Sequence changes in a minibinder against a CinA C-terminal domain-containing protein

The target is a CinA C-terminal domain-containing protein.

Target sequence: MTSELETQSSETGQILRTAGLTIACAESCTGGLLTSTLTDVSGSSSYVMGSVVSYSNDVKARILHVPVETLSVYGAVSEQTARAMAEGVRALMQTDLGVGITGIAGPDGGSAEKPVGLVYIAVSNQAKTVVQKNYFHGTRLENKQSAVDKALAMIRDMLRSSL

Starting binder sequence: LPVYELIVRTLDGEYKTAIVAVDPNIVMYDVGDITVIEDKKGRFHAFDASSMEELTLVSVRRIQ

Here is the predicted structure of the unmutated complex.
Amino acid sequence: MTSELETQSSETGQILRTAGLTIACAESCTGGLLTSTLTDVSGSSSYVMGSVVSYSNDVKARILHVPVETLSVYGAVSEQTARAMAEGVRALMQTDLGVGITGIAGPDGGSAEKPVGLVYIAVSNQAKTVVQKNYFHGTRLENKQSAVDKALAMIRDMLRSSL
Amino acid sequence: LPVYELIVRTLDGEYKTAIVAVDPNIVMYDVGDITVIEDKKGRFHAFDASSMEELTLVSVRRIQ
């Protein structure tokens, strides 16, 4: 974990802990890095309830309850899939917040329509789900780290939002 | 909405007032350079917005 991610994870965790809120993560291209970054903070078991690393569409459908139609029509790397992942893990783990991350970290796997570095990040609470489309331009590891950084910022932004 | 006056001691020892109109759907309030978090029990916690270091909450008073 980089010094920047450590700082942002500590701040995010402090907010979650102080507010008494819980969070769960559904990760694909980040491979568990968001969850690992959150849990590197001492005492994080009070707000991190669990996560699913859903590398396959079958896991997204069976475990996270991403609709099969969503996967077939929009693909695994899409706004619709990220939204369903965040909502699915929130319901599965019965948490206040759910995070969904799906994308193409690279160096391979991209196309003209969905290039390497395309990552959708969703954060969901009881009222709404916010999804951001991101284009990251680094190495595979840098893209994973950038996605985690953005997810942490989106979590903090969600906590400031009016419903 | 209920409105609260918070008196907070800043990191440099000054006293500042934060006025918070509590919305049940908002957890975190930015008031100048102070961040205020309301927990699920309705208690307030104050932080320096830039460092997120916790500040001394000197007093809380409902004013509306």

Nothing here is measured: all structures and binding effects are computational predictions.

1. Under V27T, predicted binding to the target is better. Binder residue 27 sits in a loop and keeps its backbone hydrogen bond to target L159, while its packing shifts from target L21 to L159. Threonine is about the size of valine but swaps a methyl for a hydroxyl, which may suit a spot beside polar backbone groups. This mutant becomes the parent sequence, on which further changes are made.

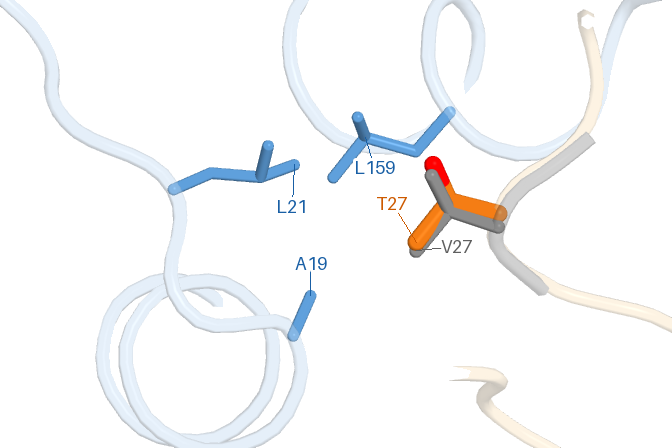
V27T with target A19, L21 and L159, showing the old side chain in gray, the new one in orange and target residues in blue. Dashes in these pictures mark polar contacts in a single prediction; only those that persist from model to model count as bonds in the text.

2. Introduced together, F47Y and M52E give a predicted affinity that is severely compromised. In the parent sequence, strand residue F47 rests on target Q14 and T18, while loop residue M52 touches target E11 and I15 and hydrogen-bonds to Q14 through its backbone. The mutant cannot be placed reliably on the target. A glutamate near E11 might be repelled, but the two changes cannot be separated here. Neither is kept.

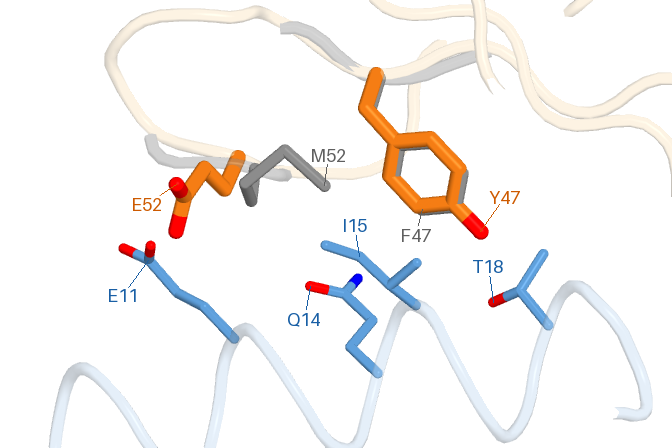
F47Y and M52E laid onto the parent's pose, with target E11, Q14, I15 and T18.

3. The mutant carrying M28W and D39P has far lower computed affinity than the parent sequence. Both positions lie in binder strands: M28 contacts target I15, L159 and R160 and shares a backbone hydrogen bond with L159, while D39 lies against target A19. No dependable bound arrangement emerges for the mutant. Tryptophan's bulk or proline's restricted backbone could be responsible, and both changes are dropped.

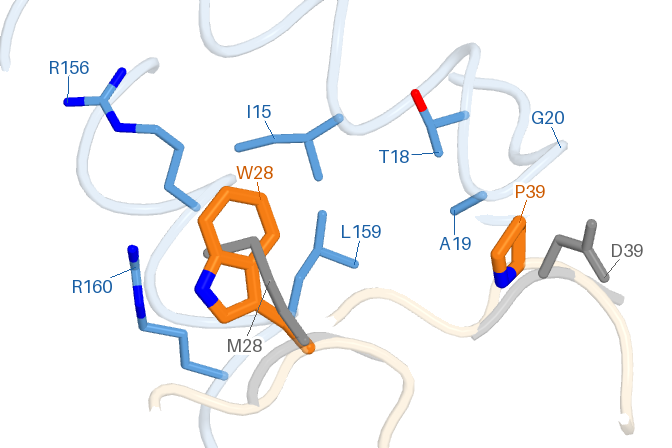
M28W and D39P superimposed on the parent's pose, with target residues including I15, A19, L159 and R160.

4. Consider H45Q, which is predicted to worsen binding. Glutamine still touches target T18 from this strand position, but binder K40 loses its backbone hydrogen bond with target A19 and its contact with target G20. The rigid histidine ring may help hold the neighbouring loop in place better than a flexible amide does. H45 stays.

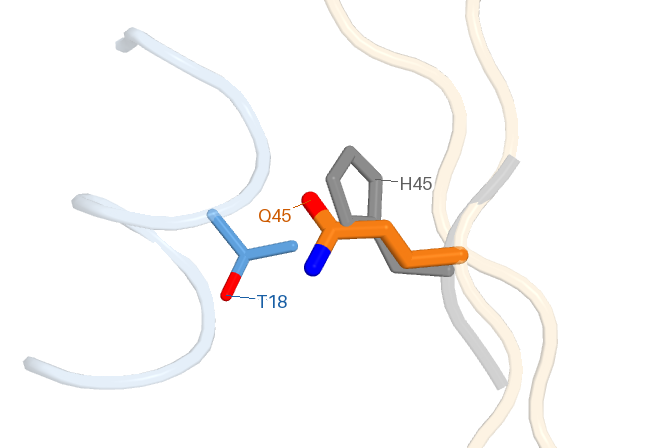
H45Q beside target T18.

5. With D23T, modelled binding is essentially unaffected. Neither side chain makes a lasting contact with the target from this loop. Elsewhere, binder I26 gains contact with target R160, while binder M28 and D30 lose their packing against L159 and R160, respectively. These shifts may roughly cancel, and the change is not carried forward.

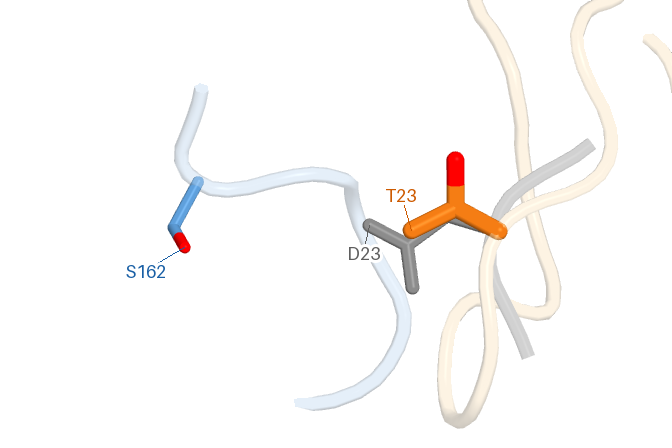
D23T near target S162.

6. Introduced into the binder, N25S leaves predicted affinity about the same. The loop asparagine only grazes target A127, whereas serine meets target S162 and L163 and hydrogen-bonds to the L163 backbone. Binder D30 meanwhile loses its packing against target R160. New contacts need not add up to a net gain, and the parent sequence stands.

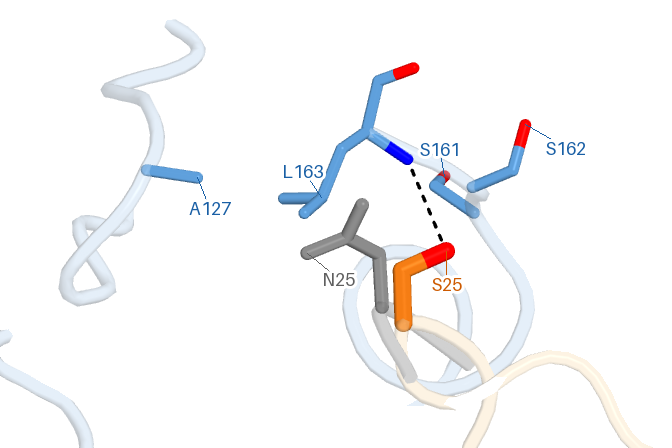
N25S with target A127, S161, S162 and L163.

7. For D39P alone, computed affinity is far lower than that of the parent sequence. The aspartate lies against target A19, whereas the proline mutant has no trustworthy placement. Proline lacks a backbone NH and often distorts strands, and it also removes the carboxylate. This change is enough to account for the result of mutant 3, leaving the effect of M28W unknown. D39 is retained.

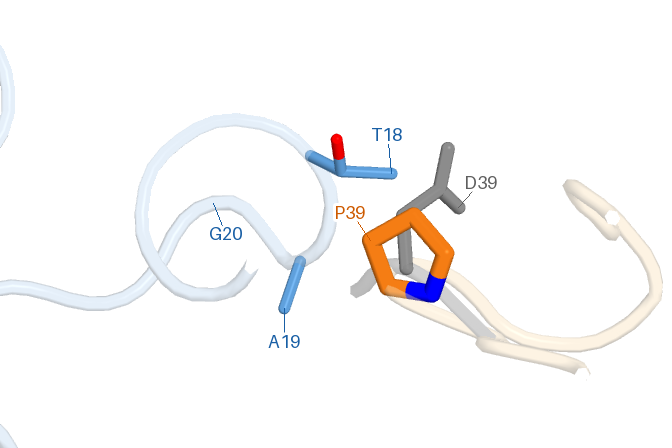
D39P laid onto the parent's pose, with target T18, A19 and G20.

8. Consider N25F, which is expected to improve binding. Where asparagine just brushes target A127, phenylalanine settles against A127, S162 and L163. The large ring appears to bridge the target's A127 loop and the end of its chain, which the serine of mutant 6 does not do. N25F joins the parent sequence.

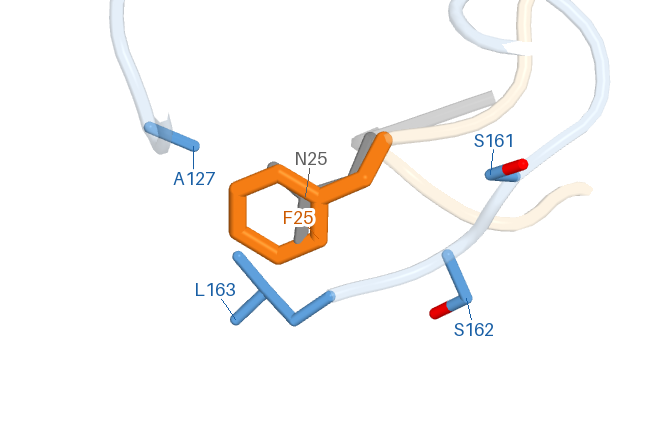
N25F with target A127, S161, S162 and L163.

9. Under D30E, predicted binding is about the same. Either acid forms a salt bridge from this binder strand to target R160, so the extra methylene preserves the charge pairing. Binder M28 also picks up a contact with target R156, without evident benefit. The parent sequence keeps D30.

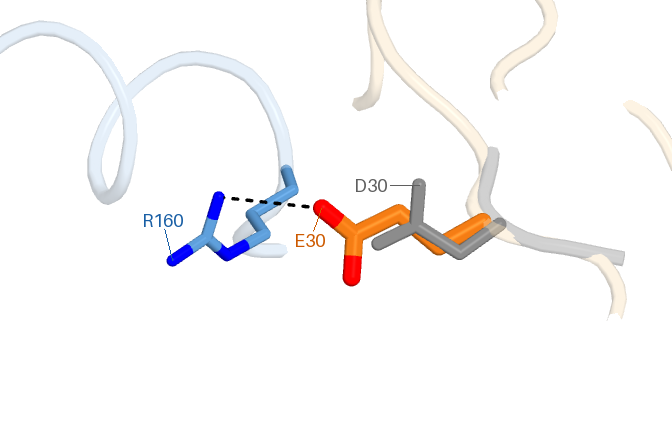
D30E beside target R160.

10. Made together, I26V and E38V give an improved predicted affinity. In the binder loop, V26 keeps the contacts with target R160 and S162 but gives up S161. On the strand, E38 scarcely reaches target A19 and V38 has no persistent target contact, while nearby binder K40 gains packing against target L21. Valine favors strands and might steady this segment, but neither change can be credited alone. Both enter the parent sequence.

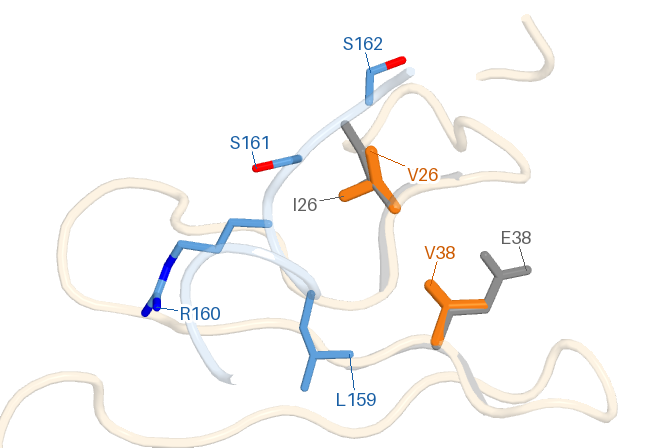
I26V and E38V with target L159, R160, S161 and S162.

11. The binder mutant A18V has a computed affinity similar to that of the parent sequence. Neither alanine nor valine engages the target from this strand position, which probably explains why the added bulk matters little. The change is not adopted.

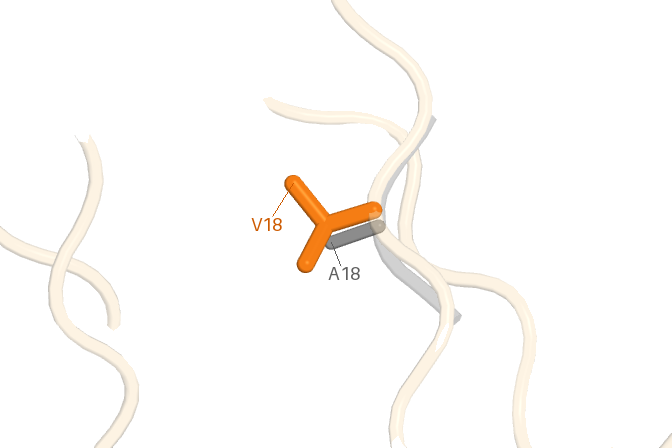
A18V, with no target residue close enough to be drawn.

12. Consider D30E again, which in the current parent sequence is predicted to worsen binding. The salt bridge to target R160 survives, but a hydrogen bond that binder D23 now makes to target S162 is lost. The longer side chain may nudge the binder's fit along the end of the target chain. Comparison with mutant 9 suggests that a change's effect can depend on the surrounding sequence. D30 stays.

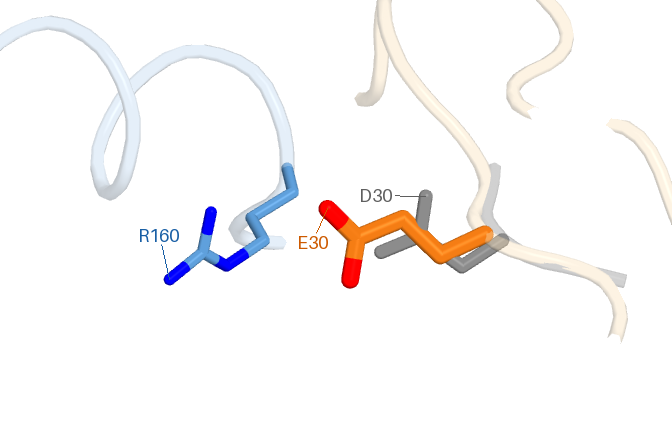
D30E in the updated parent sequence, with target R160.

13. Under F47Y alone, modelled binding is worse. Tyrosine keeps the ring contacts with target Q14 and T18 and adds a hydrogen bond to T18, so the contacts do not explain the decline. One possibility is that stripping water from the hydroxyl costs more than the bond returns. The drop is smaller than in mutant 2, though the parent sequences differ. F47 is retained.

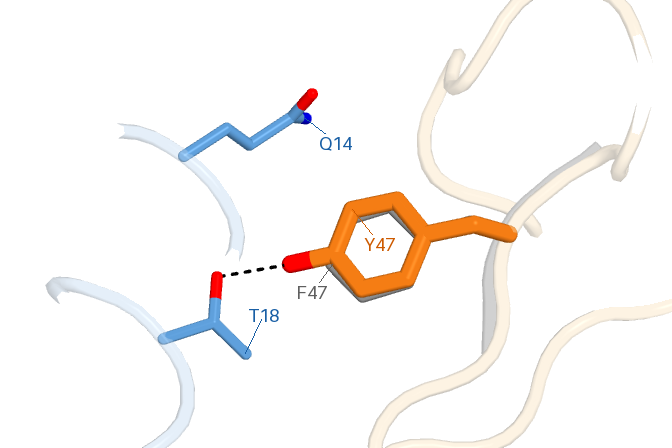
F47Y with target Q14 and T18.

14. Introduced into the binder, T27I compromises predicted affinity. Isoleucine keeps both the packing and the backbone hydrogen bond with target L159 and also reaches target L21, while the bond from binder D23 to target S162 disappears. Valine and isoleucine both touch L21 and both fare worse than threonine, suggesting that a small polar side chain seats this loop better. T27 stays.

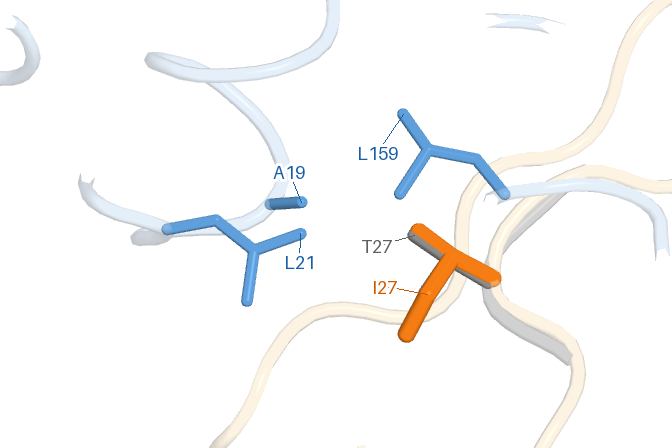
T27I with target A19, L21 and L159.

15. Mutant F25L has lower computed affinity than the parent sequence. Phenylalanine at this stage spans target A127 and L163, whereas leucine touches S162 and L163 and misses A127. The hydrogen bond from binder D23 to S162 is also lost. Hydrophobicity alone seems insufficient, and the ring's reach to A127 may be what counts. F25 is kept.

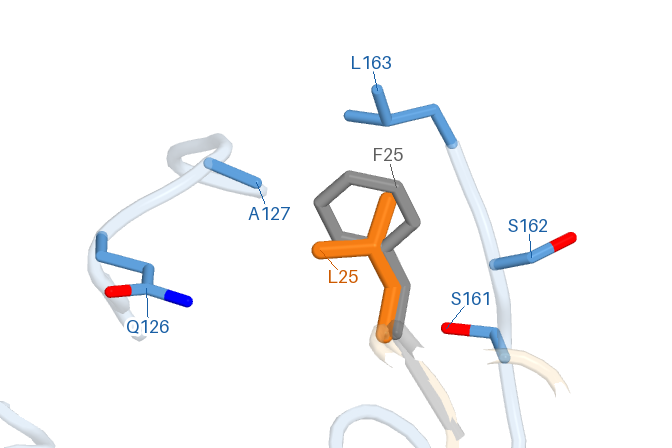
F25L with target Q126, A127, S161, S162 and L163.

16. Consider D39E, which is predicted to weaken binding greatly. Glutamate still lies against target A19, but binder K40 loses contact with target G20, and binder D23 loses its bond to target S162. Since the charge is unchanged and proline also fares badly, aspartate's particular geometry may help position the adjoining loop. The change is discarded.

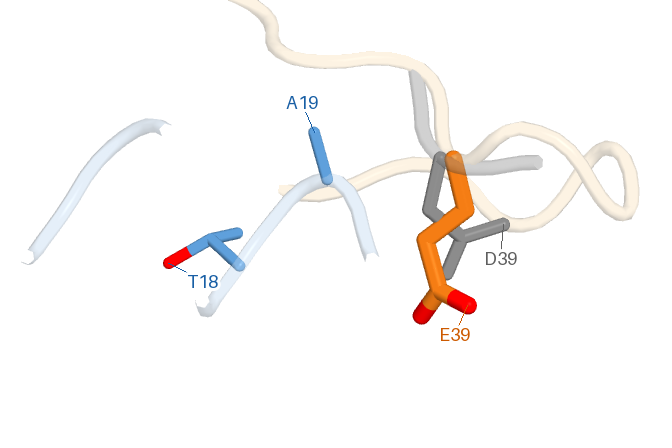
D39E with target T18 and A19.

17. Under K40E, predicted binding is far worse. The loop lysine forms a salt bridge with target D96, lies along target G20 and L21, and shares a backbone hydrogen bond with target A19. With glutamate, no convincing complex is obtained, plausibly because attraction to D96 turns into repulsion. K40 remains.

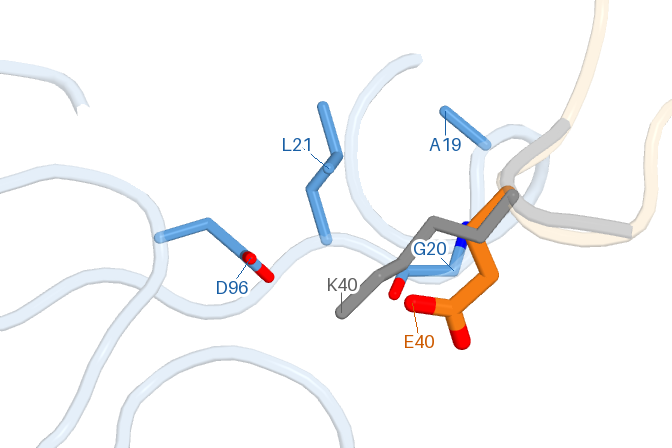
K40E laid onto the parent's pose, with target A19, G20, L21 and D96.

The best design overall is mutant 10, which carries N25F, I26V, V27T and E38V. Its predicted binding is far better than that of the starting binder, and its interface is modelled with confidence.

Final binder sequence: LPVYELIVRTLDGEYKTAIVAVDPFVTMYDVGDITVIVDKKGRFHAFDASSMEELTLVSVRRIQ

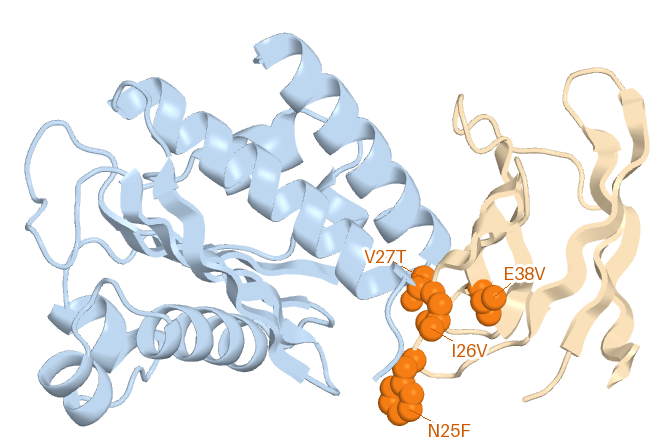
The final complex, with the target in pale blue, the binder in pale orange and side chains that differ from the start as orange spheres.

Along the end of the target chain, the predictions favor an aromatic ring at binder position 25 that spans target A127 and L163, and threonine over valine or isoleucine at 27. Binder T27 and M28 both hydrogen-bond to the backbone of target L159, with the methionine also covering target I15. An acid at binder position 30 pairs with target R160, and aspartate is the safer choice. Valines at binder positions 26 and 38 are supported only as a pair.

Against the target helix from E11 to A19, the favored binder presents I37, H45, F47 and M52, although I37 is never varied and M52 is never changed alone. The predictions strongly favor keeping the short aspartate at binder position 39 and the positive lysine at 40, facing target D96. They disfavor proline or glutamate at 39, charge reversal at 40, glutamine at 45 and tyrosine at 47, even where the replacement keeps its own contacts or adds a hydrogen bond.